Engineer: The target is DnaJ homolog subfamily B member 9 from Steinernema, and the binder is an antibody Fv. Residues are numbered sequentially along each chain.
Target: MFPNRLCPKNFYDLLGIRQNATNAELREAYNSLTRNYHPFTATREEVDKHERIHAAYDVLRDSSRRQRYDQILARNAGIPSTKPTFWEQPIM
Starting heavy and light chains: VH: EVKLVESGGGLVQPGGSLKLSCAASGITFGDYIMSWVRQTPEKRLEWVAYISPRGYLIYYPDTVKGRFTISRDNAKNSLYLQMSSLRSEDTAMYYCARTDNTDDTPHPMDVWGAGTTVTVSS VL: DIQMTQSPSSLSASLGGKVTITCKASQDISKYLAWYQHKPGKGPRLLIQYTSKLQPDIPSRFTGSGSGRDYSFSISNLEPEDIAIYYCLQYDSSLTFGGGTQLEIK

Predicted starting complex, target first:
Amino acid sequence: MFPNRLCPKNFYDLLGIRQNATNAELREAYNSLTRNYHPFTATREEVDKHERIHAAYDVLRDSSRRQRYDQILARNAGIPSTKPTFWEQPIM
Amino acid sequence: EVKLVESGGGLVQPGGSLKLSCAASGITFGDYIMSWVRQTPEKRLEWVAYISPRGYLIYYPDTVKGRFTISRDNAKNSLYLQMSSLRSEDTAMYYCARTDNTDDTPHPMDVWGAGTTVTVSS
Amino acid sequence: DIQMTQSPSSLSASLGGKVTITCKASQDISKYLAWYQHKPGKGPRLLIQYTSKLQPDIPSRFTGSGSGRDYSFSISNLEPEDIAIYYCLQYDSSLTFGGGTQLEIK
Repeated sequence: MFPNRLCPKNFYDLLGIRQNATNAELREAYNSLTRNYHPFTATREEVDKHERIHAAYDVLRDSSRRQRYDQILARNAGIPSTKPTFWEQPIM
Repeated sequence: EVKLVESGGGLVQPGGSLKLSCAASGITFGDYIMSWVRQTPEKRLEWVAYISPRGYLIYYPDTVKGRFTISRDNAKNSLYLQMSSLRSEDTAMYYCARTDNTDDTPHPMDVWGAGTTVTVSS
Repeated sequence: DIQMTQSPSSLSASLGGKVTITCKASQDISKYLAWYQHKPGKGPRLLIQYTSKLQPDIPSRFTGSGSGRDYSFSISNLEPEDIAIYYCLQYDSSLTFGGGTQLEIK
């Protein structure tokens, strides 16, 4: 079994869903990841993690931004990847 | 040292809009959680907005949700509060405040500005 | 929402004396309780966090204690510069301030 050191490769990996996930599956994954988050007592690491989760959700919940994101993934699929660094991408 | 300076307050009619600014100096602004807190004429303190360091997590109490928008521009070391559909109950001194959570423990707001006054009156 | 009940709303005490202010939360807040001092023309000043942790440069005559729902704040050896409004803040979930206590020195 792999250790808990998995680095997500994209927004879908970060949210723990397939690229073909429905909007309902996307919303449930987001809700599950954020249900017990307490922003006012969160540690720095918890804030960073949940910023990434929310950024992924903002892109994927909008059909136009999701389509654009999927095109970026397809464009990069044949490239040896230390990318994408989703924090360094514009979020629209 | 660390300094937060609010501006943009003034007199506005009910239903009007106003944008507050907070200029930060003496810190790496983008590392910190920022909040807006207001003090009413009755001297009650009320939290009104929260924004995470990169701006992806934003929270409001129900009293202002849908009417106030917090934002930040980390390149300009600036925090903003766009207020719309203003009511007389929004009359207050508005403070920006920083939370320093750079260690692994939760913290309350530790640095505040001196505030800017918003008066909503006919 | 967690409600915070701060008592008293005002008090008057003599120089060199001691005062105690209390805050009661509507539920257990796990010691995530801070105390602030607020003077006219300035922003609130953080005195104590996590019930009893004194901030840097705050004199040890300011003390805090409590657990669960019940919290206390005391100032001993009162000085003229202690005239202010004092607030508790719970930060266990959202942010809720107590109603404030105006301290006067007679």
How does the starting design sit?

Analyst: Everything here, structures and outcomes alike, is computed by a prediction model, and no experiment has checked it. In the modelled pose, the heavy chain does most of the work. Its CDR-H2 lies along the target helix that carries D48, E51 and H54. H:R54 forms a salt bridge with target D48, the H:S52 side chain hydrogen-bonds to target E51, and H:L57 packs against target Y37, H50, E51 and H54. Around the neighbouring loop, H:W47, H:Y50, L:S94 and L:L95 surround target F40, while H:P106 and L:Y32 rest on target T41.

Engineer: The first variant is in CDR-L3: L:D92W and L:S94F. L:D92 only grazes target T41, while L:S94 packs against target F40. Gain, loss or neutral?

Analyst: A predicted loss, so the starting design remains the incumbent. The model can't place either new side chain dependably. Two large rings replacing small or polar groups may crowd this spot, though the pair can't be separated.

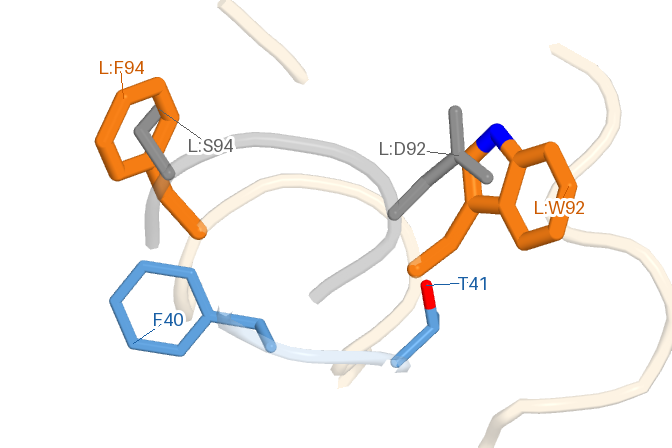
Close-up of L:D92W and L:S94F near target F40 and T41, with old side chains gray, new ones orange and target residues blue. Each close-up shows one of several predicted models, with close polar atoms joined by dashes; some don't hold up in repeat predictions, and the text doesn't count them.

Engineer: Next, two CDR-H2 substitutions, H:G55R and H:Y59W. The backbone of H:G55 hydrogen-bonds to target E51, and H:Y59 packs on target P39. I only have budget for variants that improve binding. Does this one qualify?

Analyst: It doesn't; predicted binding goes down by a large margin, and the incumbent stays. Neither residue gets a reliable position. Glycine has no side chain, so a long arginine may simply not fit at H:55.

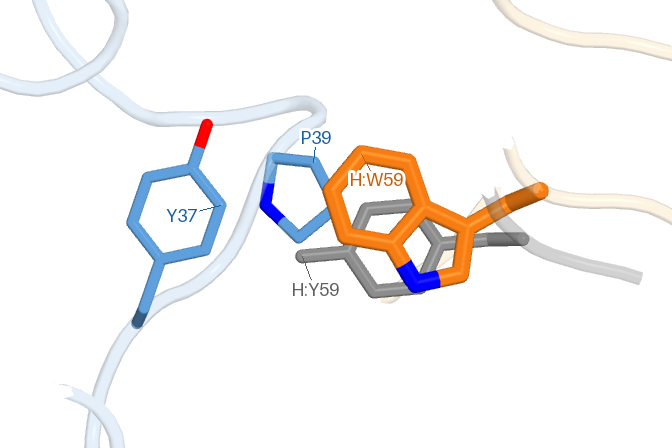
Close-up of H:Y59W beside target Y37 and P39.

Engineer: Staying in CDR-H2, H:Y56S comes with H:Y59F. The H:Y56 backbone hydrogen-bonds to target E51 and H54, and its ring packs against E51, H54, A55 and I91. H:Y59 still sits on target P39. Does the variant compromise binding relative to the incumbent?

Analyst: Yes, the model expects it to compromise binding severely, so it is dropped. No trustworthy pose emerges for either position. Serine is small and polar, so it probably gives up most of the packing that H:Y56 provides.

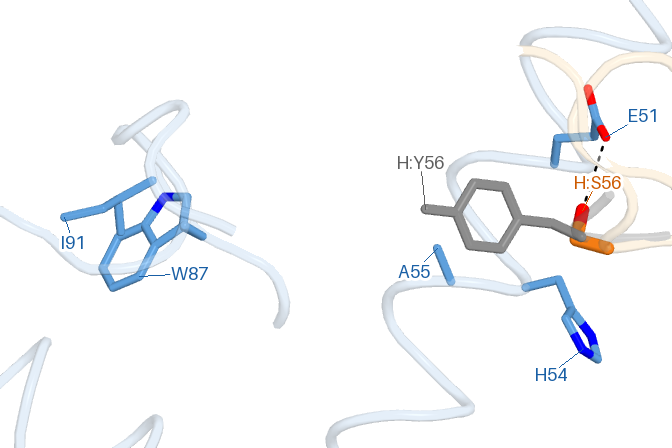
Close-up of H:Y56S near target E51, H54, A55, W87 and I91.

Engineer: Now H:Y56S returns with H:R54G, also in CDR-H2, and H:T102D in CDR-H3. H:R54 has its salt bridge to target D48, packs on target E51 and bonds to it through its backbone, but lies close to the like charge of target R52. H:T102 just brushes target R44. Does binding rise?

Analyst: No, it falls far in the prediction, and the incumbent is unchanged. The new residues can't be placed with confidence. Glycine cannot form the salt bridge to target D48, a likely contributor, although H:Y56S is present too.

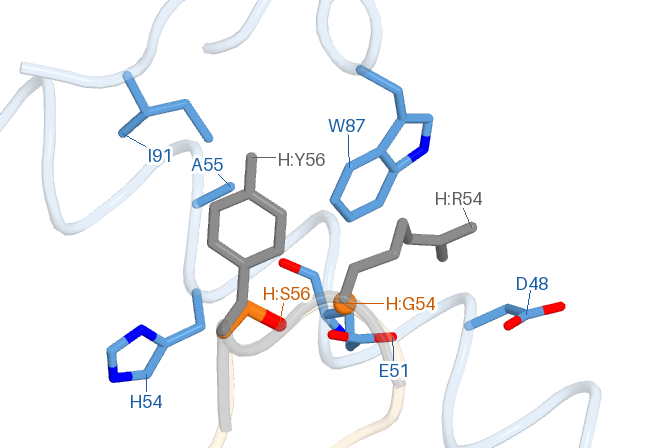
Close-up of H:Y56S and H:R54G, with the variant laid onto the earlier design's pose, near target D48, E51, H54, A55, W87 and I91.

Engineer: The next variant combines H:Y59T in CDR-H2 with H:N101D, H:D103G and H:P106R in CDR-H3. H:Y59 packs on target P39 and H:P106 on target T41. H:N101 lightly meets target A42, T43, R44 and V47, and H:D103 lightly meets R44. Is binding diminished?

Analyst: Yes, strongly diminished by prediction, so nothing carries forward. The interface is not resolved with any certainty. One plausible cost is at H:P106, where a compact nonpolar residue becomes a long charged one, but four changes arrive together.

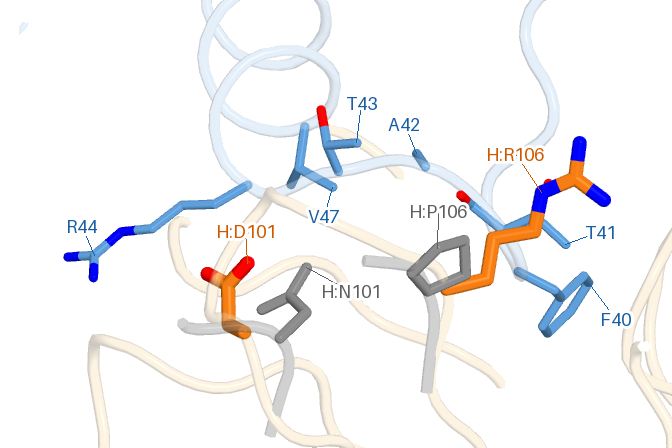
Close-up of H:N101D and H:P106R, with the variant laid onto the earlier design's pose, near target F40, T41, A42, T43, R44 and V47.

Engineer: Then H:Y50R in CDR-H2, H:D104Y in CDR-H3 and L:S93K in CDR-L3. The H:Y50 side chain hydrogen-bonds to the backbone of target P39 and packs on P39 and F40. H:D104 lies near the like charge of target E45, and L:S93 barely reaches target F40. How should this rank against the incumbent?

Analyst: Far below it, according to the model, and the incumbent stands. None of the three has a settled placement. Removing the like charge near target E45 doesn't rescue the variant; losing the aromatic ring at H:50 is a likelier problem.

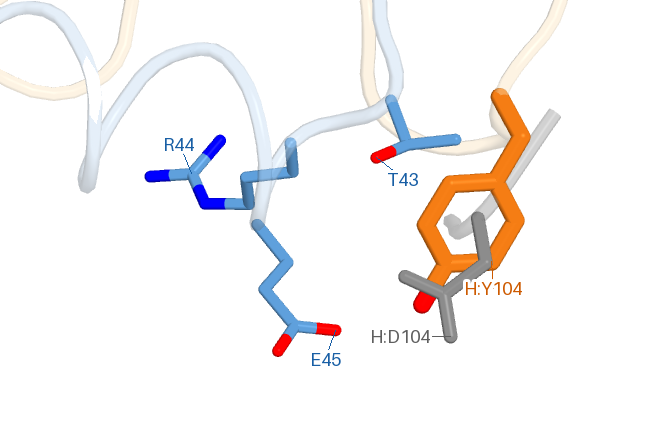
Close-up of H:D104Y near target T43, R44 and E45.

Engineer: Here is H:Y56I in CDR-H2 with H:D100W and H:H107N in CDR-H3. H:Y56 has the backbone bonds and broad packing described earlier; the other two have no steady target contact. Gain, loss or neutral?

Analyst: A large predicted gain, and this variant becomes the incumbent. H:I56 packs on target E51 and H54 but loses the backbone bonds and the contacts with A55 and I91. H:W100 still touches nothing steadily, and H:N107 skims target F40. Elsewhere, H:P53 now packs on target V47, while H:N101 packs on T43 and its side chain bonds to the A42 backbone. Isoleucine does keep a nonpolar side chain at H:56, but the contacts don't show which substitution drives the gain.

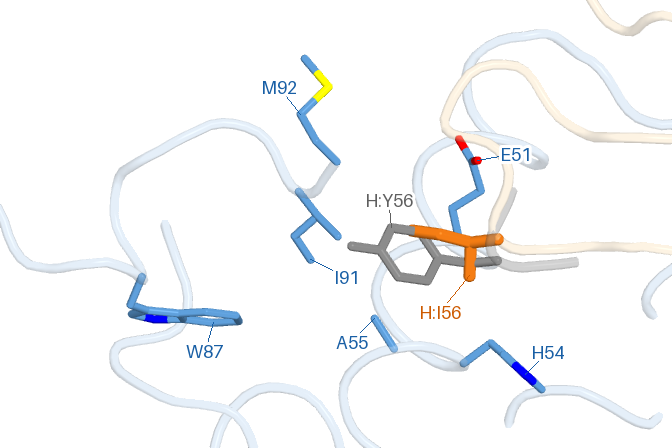
Close-up of H:Y56I near target E51, H54, A55, W87, I91 and M92.

Engineer: On that background, H:N101D in CDR-H3 joins L:D92Y in CDR-L3. H:N101 has the target A42 and T43 contacts just described, and L:D92 now has no steady contact. Does this variant qualify as an improvement?

Analyst: It qualifies; predicted binding goes up, and both substitutions are carried forward. The H:D101 side chain now hydrogen-bonds to the backbone of target R44 and packs on that residue. L:Y92 lightly touches target T41. A negative charge beside a positive arginine is a sensible match, though L:D92Y may also contribute.

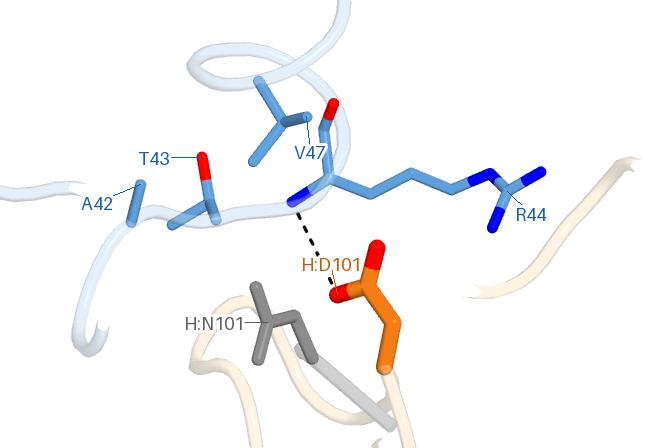
Close-up of H:N101D near target A42, T43, R44 and V47.

Engineer: Now H:L57Q in CDR-H2 and H:P106T in CDR-H3. H:L57 packs on target Y37, H50, E51 and H54, and H:P106 on target T41 and A42. Does the variant compromise binding?

Analyst: Yes, the predicted drop is large, and the incumbent holds. The model settles on no pose it trusts. Both substitutions replace nonpolar contact surface with polar groups, which probably weakens the packing.

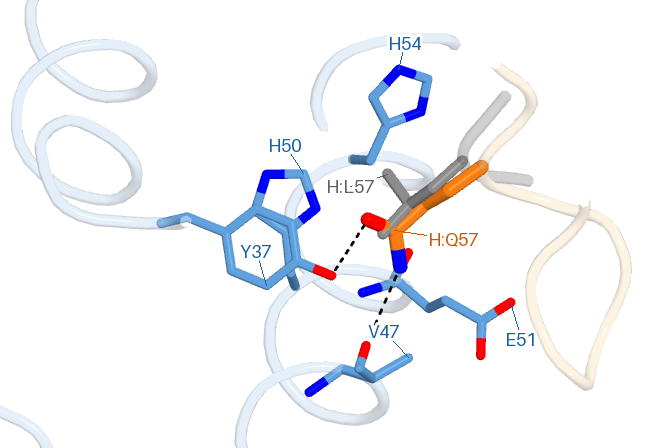
Close-up of H:L57Q near target Y37, V47, H50, E51 and H54.

Engineer: Next come H:Y50F, H:S52F and H:P53T in CDR-H2, plus L:S94Y in CDR-L3. The side chains of H:Y50 and H:S52 hydrogen-bond to the target P39 backbone and to target E51. H:P53 packs on target V47, and L:S94 lightly touches F40. Does binding rise?

Analyst: No, it falls sharply in the prediction, so the variant is set aside. Its contacts can't be assigned reliably. Phenylalanine lacks the hydroxyl of tyrosine or serine, so both side-chain hydrogen bonds are presumably lost.

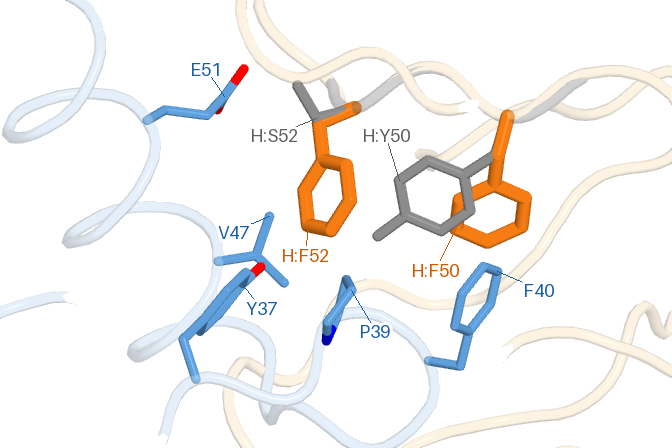
Close-up of H:S52F and H:Y50F, with the variant laid onto the earlier design's pose, near target Y37, P39, F40, V47 and E51.

Engineer: This one spans all three heavy-chain loops: H:D31L in CDR-H1, H:Y50R and H:L57V in CDR-H2, and H:D101R in CDR-H3. The H:D31 backbone bonds to target R44, which H:D101 also engages. H:Y50 holds target P39 and F40, and H:L57 keeps its four-residue patch. Is binding diminished?

Analyst: Yes, greatly diminished in the model, and the incumbent remains. No clear interface can be read out. H:D101R places a positive charge where target R44 is already positive, a likely penalty among several possible ones.

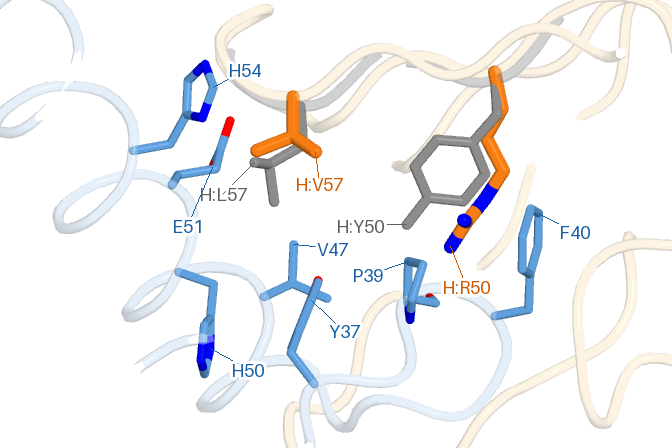
Close-up of H:L57V and H:Y50R, with the variant laid onto the earlier design's pose, near target Y37, P39, F40, V47, H50, E51 and H54.

Engineer: A gentler mix: H:L57M in CDR-H2, H:T105N in CDR-H3, and L:Y91F and L:S94D in CDR-L3. H:L57 packs as before. H:T105 grazes target T43, L:Y91 grazes F40 and T41, and L:S94 grazes F40. Where does it rank?

Analyst: Below the incumbent by prediction, which therefore stays. H:M57 keeps target H50, E51 and H54 but loses Y37. H:N105 loses its slight contact, L:F91 keeps the same ones, and L:D94 packs on target F40. The H:I56 backbone also gains a bond to target E51. The lost Y37 contact may outweigh these additions, but the mix doesn't prove it.

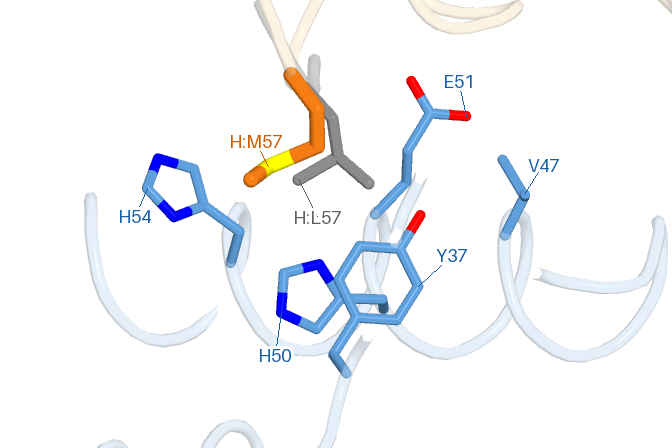
Close-up of H:L57M near target Y37, V47, H50, E51 and H54.

Engineer: Three more in CDR-H2: H:S52A, H:G55I and H:L57R. H:S52 bonds to target E51 through its side chain, H:G55 through its backbone, and H:L57 packs on its usual patch. Gain, loss or neutral?

Analyst: A large predicted loss, with no change of incumbent. The model offers no firm placement. Alanine cannot make the side-chain hydrogen bond that serine makes to target E51, one probable cost among the three.

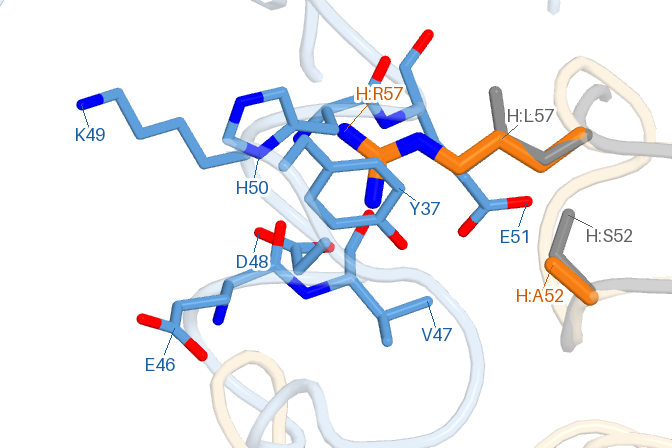
Close-up of H:L57R and H:S52A, with the variant laid onto the earlier design's pose, near target Y37, E46, V47, D48, K49, H50 and E51.

Engineer: Now H:T28N in CDR-H1, H:P108T in CDR-H3, L:S52N in CDR-L2 and L:L95P in CDR-L3. Only L:L95 has a steady contact, packing on target F40. Does the variant qualify?

Analyst: It qualifies; the model has binding going up, and all four substitutions join the incumbent. L:P95 still packs on target F40, the other three still touch nothing steadily, and H:Y59 now reaches F40 too. Proline keeps a nonpolar surface there, but the contacts don't really explain the gain.

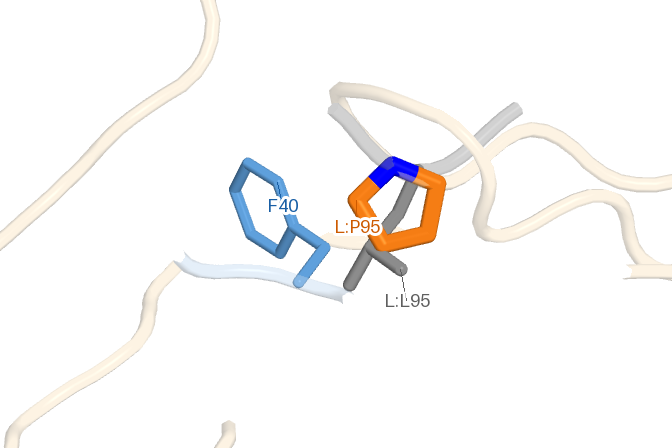
Close-up of L:L95P near target F40.

Engineer: Next, H:I56F in CDR-H2 and L:Y91T in CDR-L3. H:I56 packs on target E51 and H54; L:Y91 lightly touches F40 and T41. Does this compromise binding?

Analyst: Yes, predicted binding is compromised, so H:I56 and L:Y91 stay. H:F56 packs on target E51, H54 and A55, and its backbone bonds to E51 and H54. L:T91 keeps the same faint touches. More contacts accompany a worse result, and the contacts don't explain why.

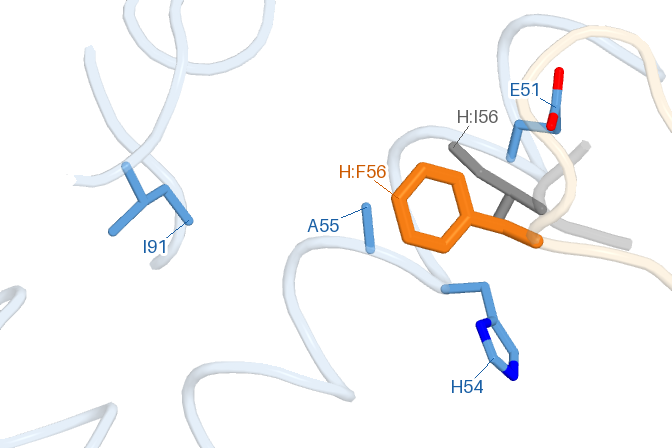
Close-up of H:I56F near target E51, H54, A55 and I91.

Engineer: Then H:S52D in CDR-H2, H:D104E in CDR-H3, and L:Y92M and L:S94F in CDR-L3. H:S52 bonds to and packs on target E51. H:D104 skims target T43, L:Y92 skims T41, and L:S94 skims F40. Does binding rise?

Analyst: No, it falls steeply by prediction, and the incumbent stays. H:D52 sits against target E51 with the same negative charge, a probable source of repulsion. H:P53 loses target V47, and the H:R54 backbone loses its bond to E51. H:E104 has no steady contact, while L:M92 and L:F94 shift to slight touches on target H38 and P39.

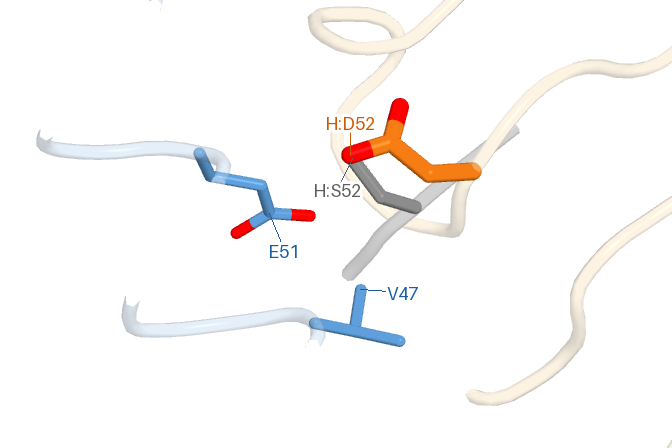
Close-up of H:S52D near target V47 and E51.

Engineer: The last variant has H:R54K and H:Y59R in CDR-H2 and L:Y32L in CDR-L1. H:R54 now has salt bridges with target D48 and E51, H:Y59 packs on P39 and F40, and L:Y32 packs on T41. Is binding diminished?

Analyst: Yes, heavily diminished in the prediction, so the incumbent stands. No convincing arrangement appears. Lysine keeps the positive charge, so charge alone can't explain the result; losing two aromatic rings may matter.

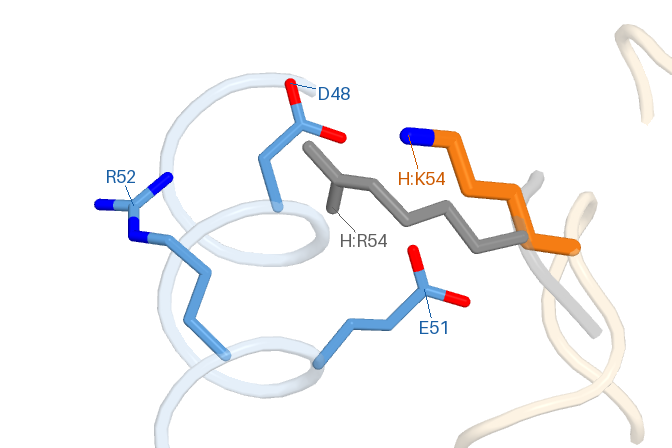
Close-up of H:R54K near target D48, E51 and R52.

Engineer: So which design finishes best, and what does it carry?

Analyst: The incumbent from the L:L95P variant, predicted to bind far better than the start. It carries H:T28N, H:Y56I, H:D100W, H:N101D, H:H107N and H:P108T, with L:S52N, L:D92Y and L:L95P.
Final heavy and light chains: VH: EVKLVESGGGLVQPGGSLKLSCAASGINFGDYIMSWVRQTPEKRLEWVAYISPRGILIYYPDTVKGRFTISRDNAKNSLYLQMSSLRSEDTAMYYCARTWDTDDTPNTMDVWGAGTTVTVSS VL: DIQMTQSPSSLSASLGGKVTITCKASQDISKYLAWYQHKPGKGPRLLIQYTNKLQPDIPSRFTGSGSGRDYSFSISNLEPEDIAIYYCLQYYSSPTFGGGTQLEIK

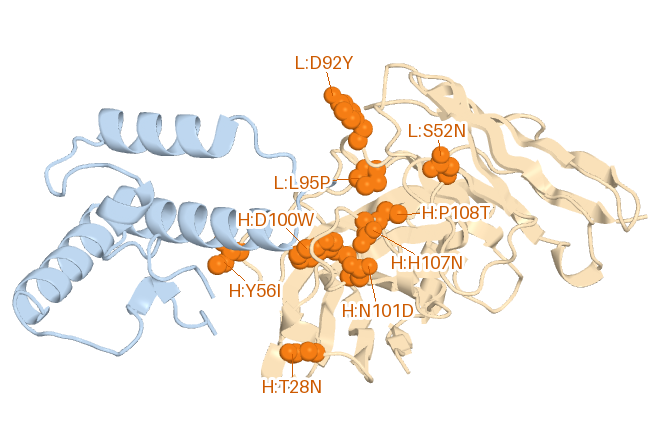
The whole final complex, with the target pale blue, the binder pale orange and the side chains that differ from the start shown as orange spheres.

Engineer: What does this target want from a binder?

Analyst: No substitution is tested alone, so these are leanings in the predictions, not proven rules. CDR-H2 carries the interface. The predictions favor arginine at H:54, facing target D48 and E51; glycine and lysine both appear only in losing variants. They favor serine at H:52, whose small hydroxyl side chain suits target E51, and advise against an acid there. H:55 is best left as glycine.

At H:57, keep leucine for the patch around target Y37 and H54; glutamine, valine, methionine and arginine all sit in losing mixes. At H:56, isoleucine is the favored choice, serine looks poor, and phenylalanine shows that extra contacts don't guarantee a better prediction.

Around target P39 and F40, tyrosine is favored at H:50 and H:59, and a nonpolar residue at L:95. Proline at H:106 and tyrosine at L:32 suit target T41. Near target R44, an acid at H:101 is the sensible choice, and arginine is best avoided. L:S94 is also worth leaving alone, since every variant that changes it is predicted to do worse.